The binder covered a patch of NAD synthetase made up of an acidic helix with a hydrophobic end, a neighbouring loop with exposed backbone, and a second loop carrying an aspartate and a serine. All structures and effects on binding described here were computed rather than measured, each call resting on how a predicted interface was judged.

Target sequence: MTDWIIPPGVSEADLTKFAGFTYLITNLITGRAYVGQKVLKEKKHGKVRHDLWRRYFGSCTELKDDVAALGPDNFRREILTLCKTRPLMNYEETREMFARNVLYARLPDGSRAFYNGHIMNRFRPSKVAA

Starting minibinder, 94 residues: QSFALRRMRRIFSAFKKRLKKPKNKEISRRAMRSFRRIYRRVRRIIRRHDDDPDSEEAQQRAVRRAFRALRKFMRKYVSKLRKADEDDDDDDDQ

Folding the sequences together gives this model.
């Protein structure tokens, strides 16, 4: 299982300052990718967990199926943007999805370039701490 | 040869490596009965249209059909592969 690629100039110790991050997971065999987000702290069974992101491979069923079939070592996981708030994280995820054209982009053989199946968000300026 | 054939071979190679791990012995036994048949079928579909395509669109349709078949085959074993990983490699420090 490969580690997350963290942006230059950021250490794992620095991550505690953020609510979460946007990411790109790439299937290295096919070139198909997934844009997503992950919170750095989660409440599980009444306890705050700071470690669940380390093993996370996204919530997309089709991506998880490919990870299981092909093995996690064939996937690259990259942190794109560290976000101080969840509204900002939602906004940045949506921005990355549109920038990469995740719903329509194609690989050279005509197959879908991304696992993403929908973009579904609503934003107000007062909720995004830009 | 073609991008599709190389991709097909890499997918089969990675899936076969997953199946050959000792923890997947029972899954591997079931999968290998069909593995050679699916591999040959997918390869034949891709090669037939790569070598003498009627059109680019026809070739892309054949490639999509071949990879759909390959994905369907692998999906039959995915939940068991995922469960085997959780049983052997999961963090049990709860």
């Amino acid at each position: 299982m490969t580690d997350w690629i963290i942006p230059p100039g950021v250490s794992e110790a620095d991550l505690t300052k953020f609510a979460g991050f946007t990411y790109l997971i790439t299937n290295l065999i096919t070139g198909r990718a997934y844009v997503g987000q992950k919170v750095l702290k989660e409440k599980k069974h009444g306890k705050v967990r700071h470690d669940l992101w380390r093993r996370y491979f996204g919530s997309c069923t089709e991506l998880k199926d490919d990870v299981a079939a092909l093995g996690p070592d064939n996937f690259r996981r990259e942190i794109l943007t560290l976000c101080k708030t969840r509204p900002l994280m939602n906004y940045e995820e949506t921005r990355e999805m549109f920038a990469r054209n995740v719903l329509y982009a194609r690989l050279p053989d005509g197959s879908r370039a991304f696992y993403n199946g929908h973009i579904m968000n609503r934003f107000r300026p007062s909720k995004v701490a830009a | 040869q073609s991008f599709a054939l190389r991709r097909m071979r890499r997918i089969f190679s990675a899936f076969k490596k997953r199946l050959k791990k000792p923890k997947n012995k029972e899954i591997s036994r079931r999968a290998m009965r069909s593995f050679r048949r699916i591999y040959r079928r997918v390869r034949r579909i891709i090669r037939r249209h790569d070598d003498d395509p009627d059109s680019e669109e026809a070739q892309q349709r054949a490639v999509r059909r071949a990879f759909r078949a390959l994905r369907k085959f692998m999906r039959k074993y995915v939940s068991k592969l995922r469960k085997a990983d959780e049983d052997d490699d999961d963090d049990d420090d709860q």

In the starting model, the binder's first helix ran across the loops. Its F3 lay against target D109, while its R7 formed a salt bridge with D109 and a hydrogen bond to target S111. Binder R7 and I11 rested on target T30, and binder R10 hydrogen-bonded to the backbone of target L28 and I29. Binder A14, F15 and R18 met the end of the target helix, at A68 to L70. The binder's third helix set R71, M74, V78 and R82 along that same target helix. This design was the first lead, and each variant was made from the current lead and compared with it.

The first variant combined binder changes A14M and R82P, and the predicted call was a large loss of binding. A14 had rested on target L70, while R82 had bonded to the backbone of target K64 and paired with target D65. The variant could not be placed reliably on the target. Proline removes the charge and tends to break helices, and methionine needs more room than alanine, so either could have been responsible.

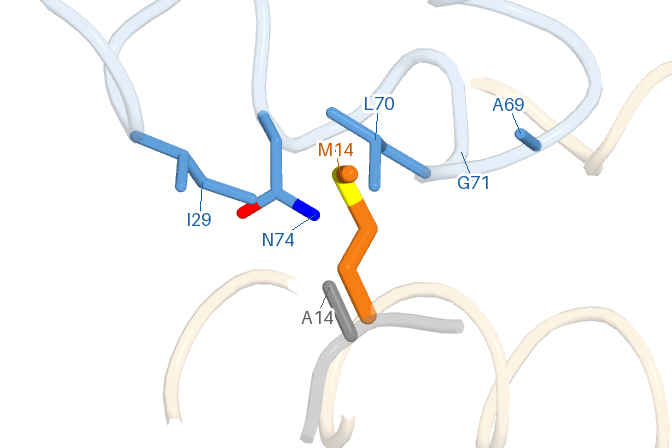
Binder change A14M, overlaid on the earlier design's pose, with the old side chain in gray, the new one in orange, and target I29, A69, L70, G71 and N74 in blue. These views use one predicted model apiece and draw its polar contacts as dashes; the discussion ignores those that don't recur across predictions.

With F15L and D89N, interaction with the target was predicted to be strongly disfavoured. Binder F15 had covered target A69, and D89, in the binder's acidic tail, had only grazed target R55. No dependable binding arrangement emerged. Losing the broad aromatic face or the negative charge might have mattered, but the effects could not be separated.

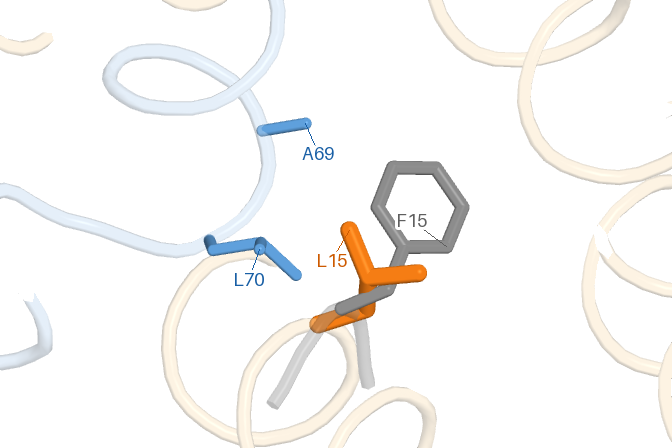
Binder change F15L beside target A69 and L70.

The R18Y variant was expected to bind far less tightly than the current lead. The arginine had hydrogen-bonded to the backbone of target A68 and leaned on target L70, whereas tyrosine left the binder's position uncertain. Helix ends offer free backbone carbonyls, and the long, rigid tyrosine may have been unable to present its hydroxyl to them.

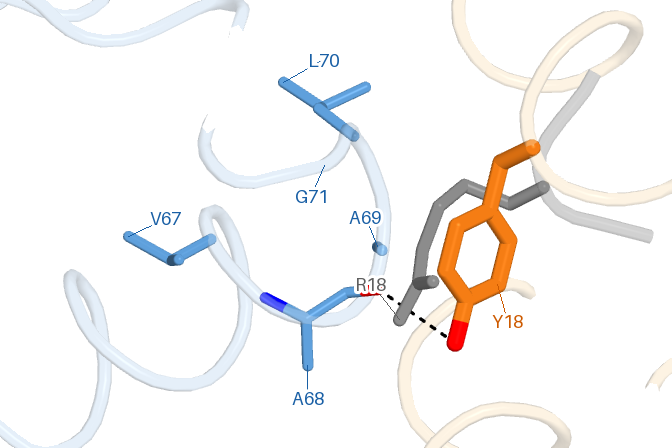
Binder change R18Y with target V67, A68, A69, L70 and G71.

Next came R71H with V78P, for which the prediction was much weaker binding. Binder R71 had formed salt bridges with target E62 and D66, despite lying near the positive target R32, and binder V78 had sat against target D65. The resulting complex was too uncertain to interpret. A shorter, mostly neutral histidine probably could not replace the bridges, and proline may have distorted the third helix.

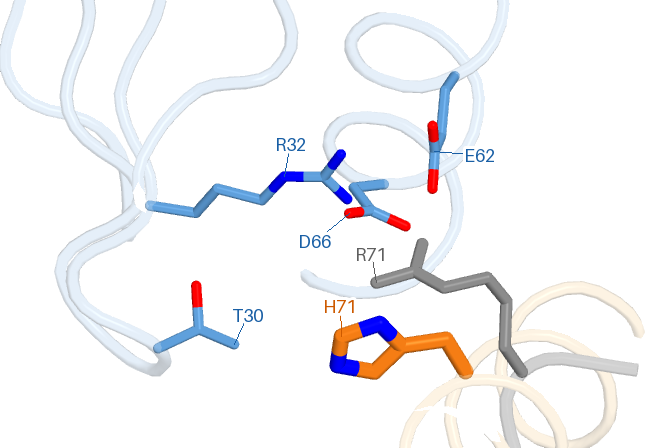
Binder change R71H with target T30, R32, E62 and D66.

Under A14V alone, the modelled interaction was disfavoured. Valine kept the contact with target L70 and also reached target I29, but binder R10 lost its hydrogen bond to the backbone of target L28, and binder R64 came near the like-charged target R106. The branched side chain may have nudged the first helix out of position, at a cost greater than the added contact was worth.

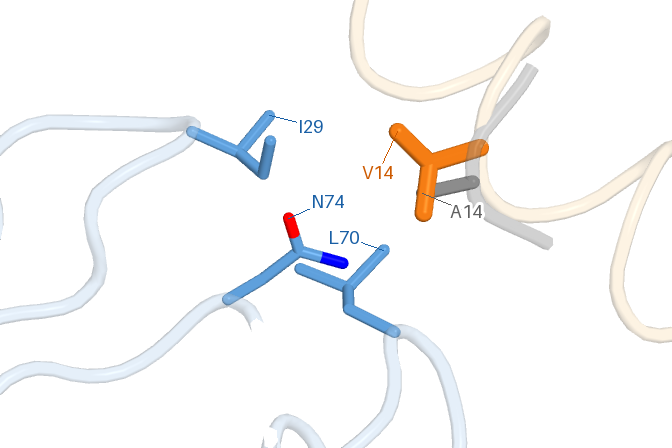
Binder change A14V among target I29, L70 and N74.

The Q60N variant was predicted to hold the target less tightly than the current lead. Glutamine had only brushed target D109, while asparagine settled against it, and binder L81 gained contact with target A68. However, hydrogen bonds to the target backbone disappeared, from binder R10 to I29 and from binder R82 to K64. These bonds plausibly mattered more than the new packing.

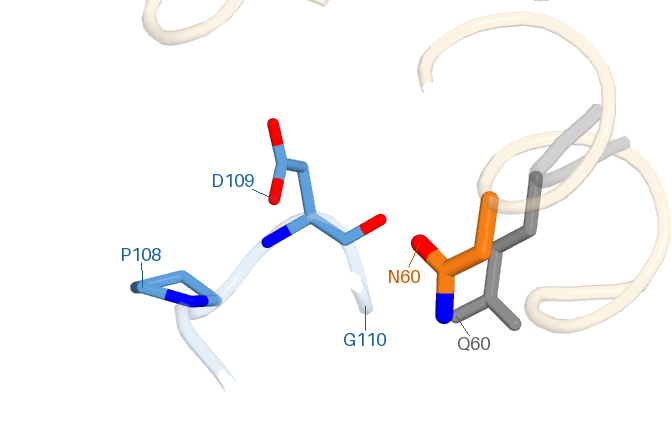
Binder change Q60N near target P108, D109 and G110.

For R71Q, the computed call was reduced binding. Glutamine relieved the like-charge approach to target R32, but gave up the salt bridges to target E62 and D66 and scarcely reached the latter. Binder R10 and R82 again lost their bonds to target I29 and K64, although binder R64 gained one to the backbone of target D109. Attraction to the acids seemed to outweigh any repulsion from R32.

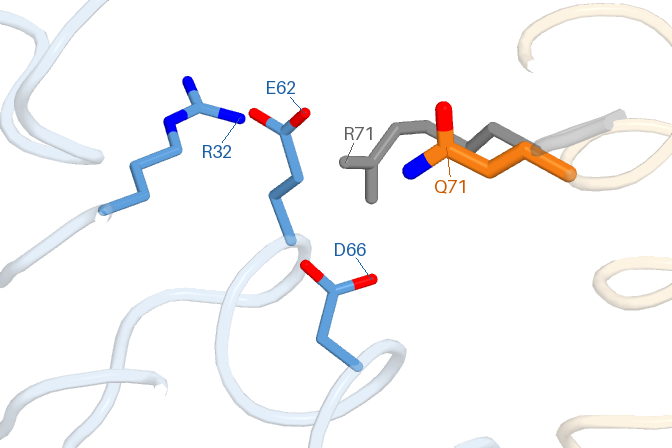
Binder change R71Q with target R32, E62 and D66.

With F3P and R18H together, interaction was predicted to be strongly favoured, and this variant became the current lead. Proline kept the contact with target D109, and so near the start of a helix it was probably easy to accommodate. Histidine preserved the hydrogen bond to the backbone of target A68 and the contact with L70, and added target G71, suggesting that a compact donor ring suited this helix end better than tyrosine had. Binder L81 gained target A68, while binder R10 loosened its hold on target L28 and I29 and binder A14 left target L70. Neither change was tried alone, so the gain belonged to the pair.

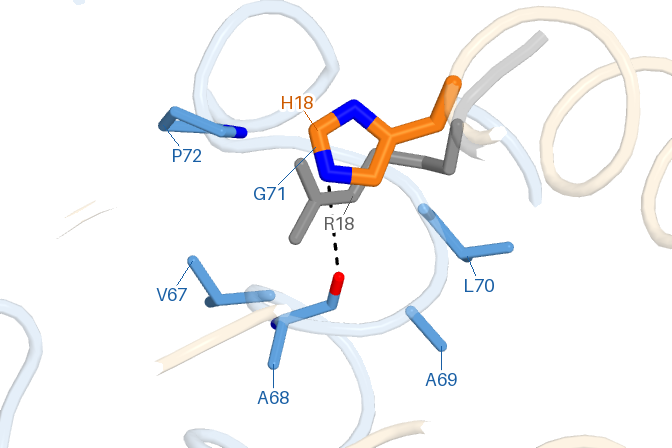
Binder change R18H with target V67, A68, A69, L70, G71 and P72.

The variant carrying R71N and R82K was expected to bind much less tightly than this new lead. Binder R71 had bridged to target E62 and D66, and binder R82 had engaged target D65 and the K64 backbone. Without the arginines, no trustworthy placement was found. Asparagine lacks their charge and reach, while lysine keeps the charge but offers different hydrogen-bond geometry, so both were possible causes.

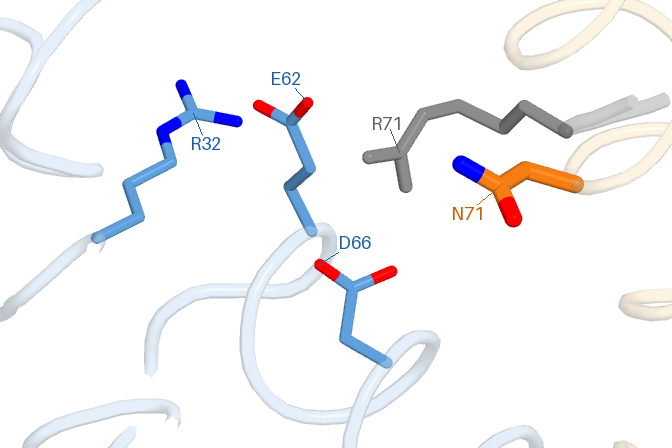
Binder change R71N with target R32, E62 and D66.

V63Y was examined next, and the predicted call was enhanced binding. It joined F3P and R18H in the current lead. Although V63 had touched target D109 in the starting design, neither valine nor tyrosine made lasting contact at this stage. Elsewhere, binder R10 recovered its bond to the backbone of target L28 and its packing against I29. The effect may have been indirect, since no contact at position 63 explained it.

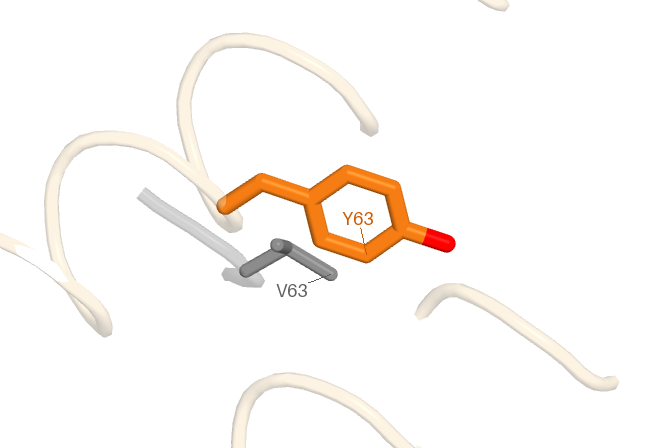
Binder change V63Y, with no target residue close enough to be drawn.

Under D93L, predicted binding was essentially unaffected, and the change was not kept. The aspartate had no consistent partner, whereas leucine lay against target R55. A contact made from a probably mobile tail may have been worth little.

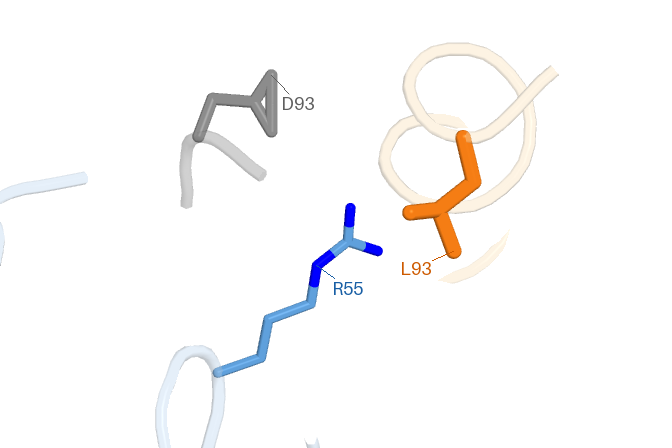
Binder change D93L near target R55, with the old binder overlaid on the new pose.

The M74L and D89Q variant was computed to bind far more weakly than the current lead. Leucine still touched target A69, as methionine had, while glutamine turned a salt bridge with target R55 into a hydrogen bond. The binder shifted, and its R10 lost the bond to target L28 and the packing against I29. Either the branched leucine or the weaker attraction at the tail could have prompted the movement.

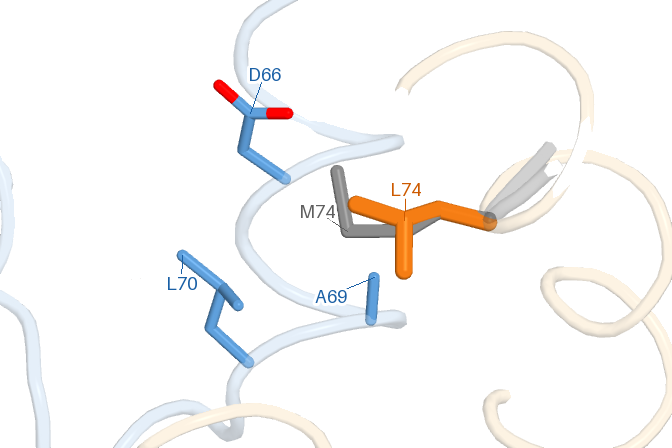
Binder change M74L with target D66, A69 and L70.

For M74W alone, the prediction was a large drop in binding. Methionine had lain over target A69, and with tryptophan the binder had no well-defined position. A slim, flexible side chain probably fitted between the binder and target helices where a bulky indole could not.

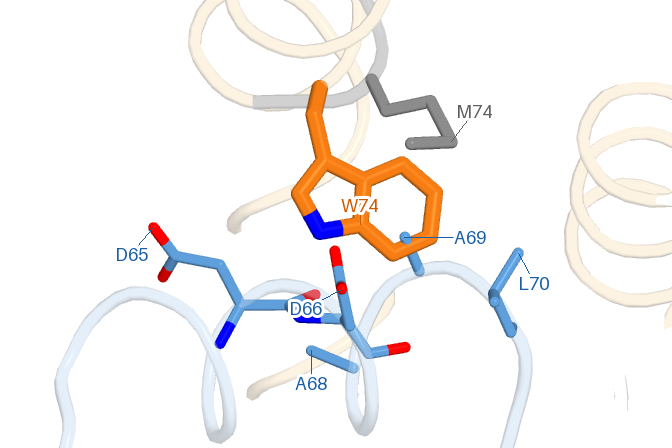
Binder change M74W, overlaid on the earlier design's pose, with target D65, D66, A68, A69 and L70.

With R10V and L81W, the computed interaction was heavily disfavoured. Binder R10 had bonded to the backbone of target L28 and I29, and binder L81 had rested on target A68. No reliable new contacts could be read. Valine's side chain cannot donate hydrogen bonds and tryptophan may have crowded the target helix, but their shares of the loss were unknown.

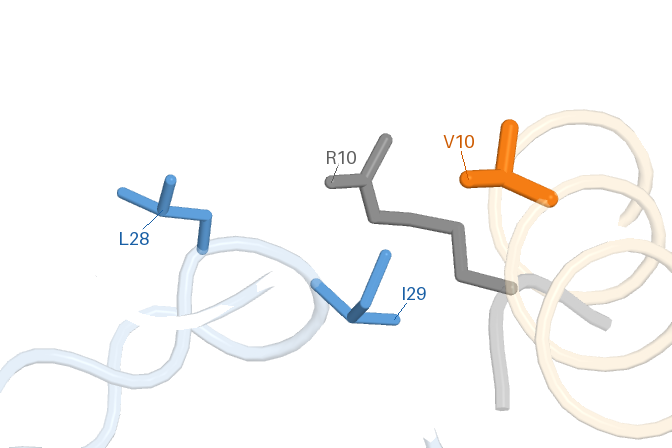
Binder change R10V beside target L28 and I29.

The R82K variant was predicted to bind far less tightly than the current lead. Arginine had joined a salt bridge with target D65 to a hydrogen bond with the backbone of target K64, and lysine yielded no convincing complex. Positive charge alone was apparently insufficient, perhaps because the broad guanidinium group could serve both partners at once. This change might also have been enough to account for the earlier result with R71N.

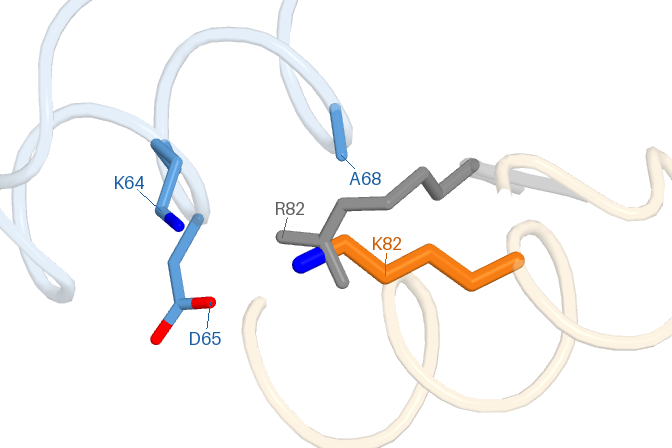
Binder change R82K, overlaid on the earlier design's pose, with target K64, D65 and A68.

A14R was tried with L81R, and the predicted call was sharply reduced binding. In the current lead, binder A14 touched target I29 and binder L81 touched target A68. The variant could not be positioned with any certainty. Both changes put long, charged side chains against nonpolar partners, a likely mismatch at either site.

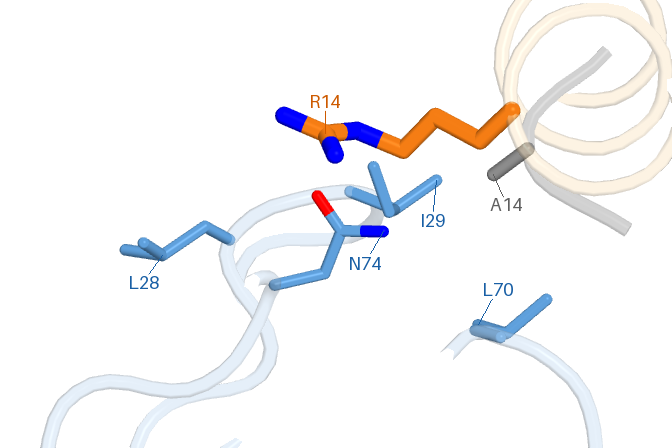
Binder change A14R among target L28, I29, L70 and N74.

Under R10F and Q94E, interaction was predicted to be disfavoured. Phenylalanine lost the backbone hydrogen bonds to target L28 and I29 and only skimmed I29, while binder position 94 had no stable partner before or after. Binder H18 gained bonds to the backbone of target A69 and G71, apparently without making up the difference. The contacts pointed to R10F as the likelier cause, though it was not isolated.

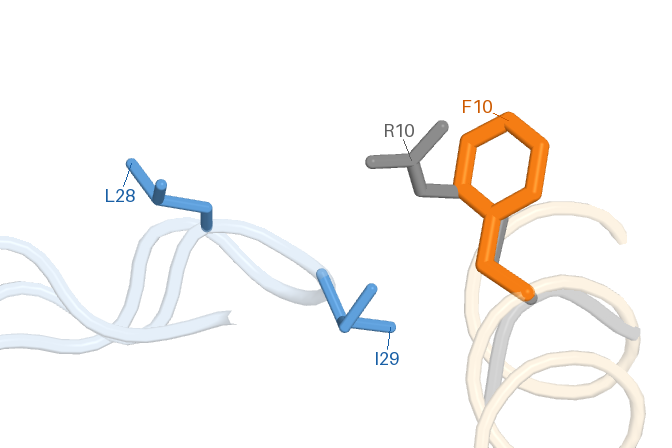
Binder change R10F beside target L28 and I29.

The best design overall carried F3P, R18H and V63Y. It was predicted to bind far better than the starting design, and its interface was modelled with confidence.

Final sequence: QSPALRRMRRIFSAFKKHLKKPKNKEISRRAMRSFRRIYRRVRRIIRRHDDDPDSEEAQQRAYRRAFRALRKFMRKYVSKLRKADEDDDDDDDQ

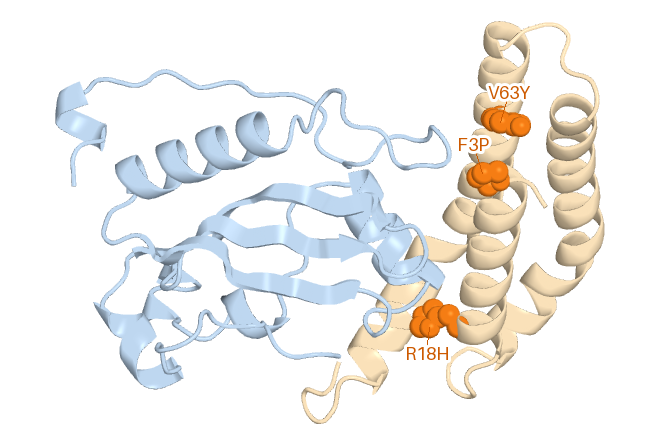
The whole final complex, with the target in pale blue, the binder in pale orange, and the side chains changed by F3P, R18H and V63Y as orange spheres.

The predictions favoured a binder that offered hydrogen bonds to the target's exposed backbone and arginines to its acids. On the first helix, that meant R7 at target D109 and S111, R10 at the backbone of target L28 and I29, and a compact donor, H18, at target A68. On the third helix, it meant R71 at target E62 and R82 at target K64 and D65, where even lysine was a poor substitute.

Between these polar anchors, the models preferred closely fitted nonpolar side chains: a small A14 by target I29, a flexible M74 over target A69, and the retained I11, F15, V78 and L81 against target T30, A69, D65 and A68, respectively. Binder P3 and H18 were supported only as a pair, Y63 helped without a steady target contact, and the salt bridge from binder D89 to target R55 was never tested alone. The predictions argued against added bulk at binder positions 14 and 74, tyrosine at 18, asparagine at 60, and replacing the arginines at 71, 82 and probably 10. Proline within the third helix also looked unfavourable, though it appeared only alongside other changes. Extra contact did not by itself improve predicted binding, and it often came at the expense of a hydrogen bond to the target's backbone.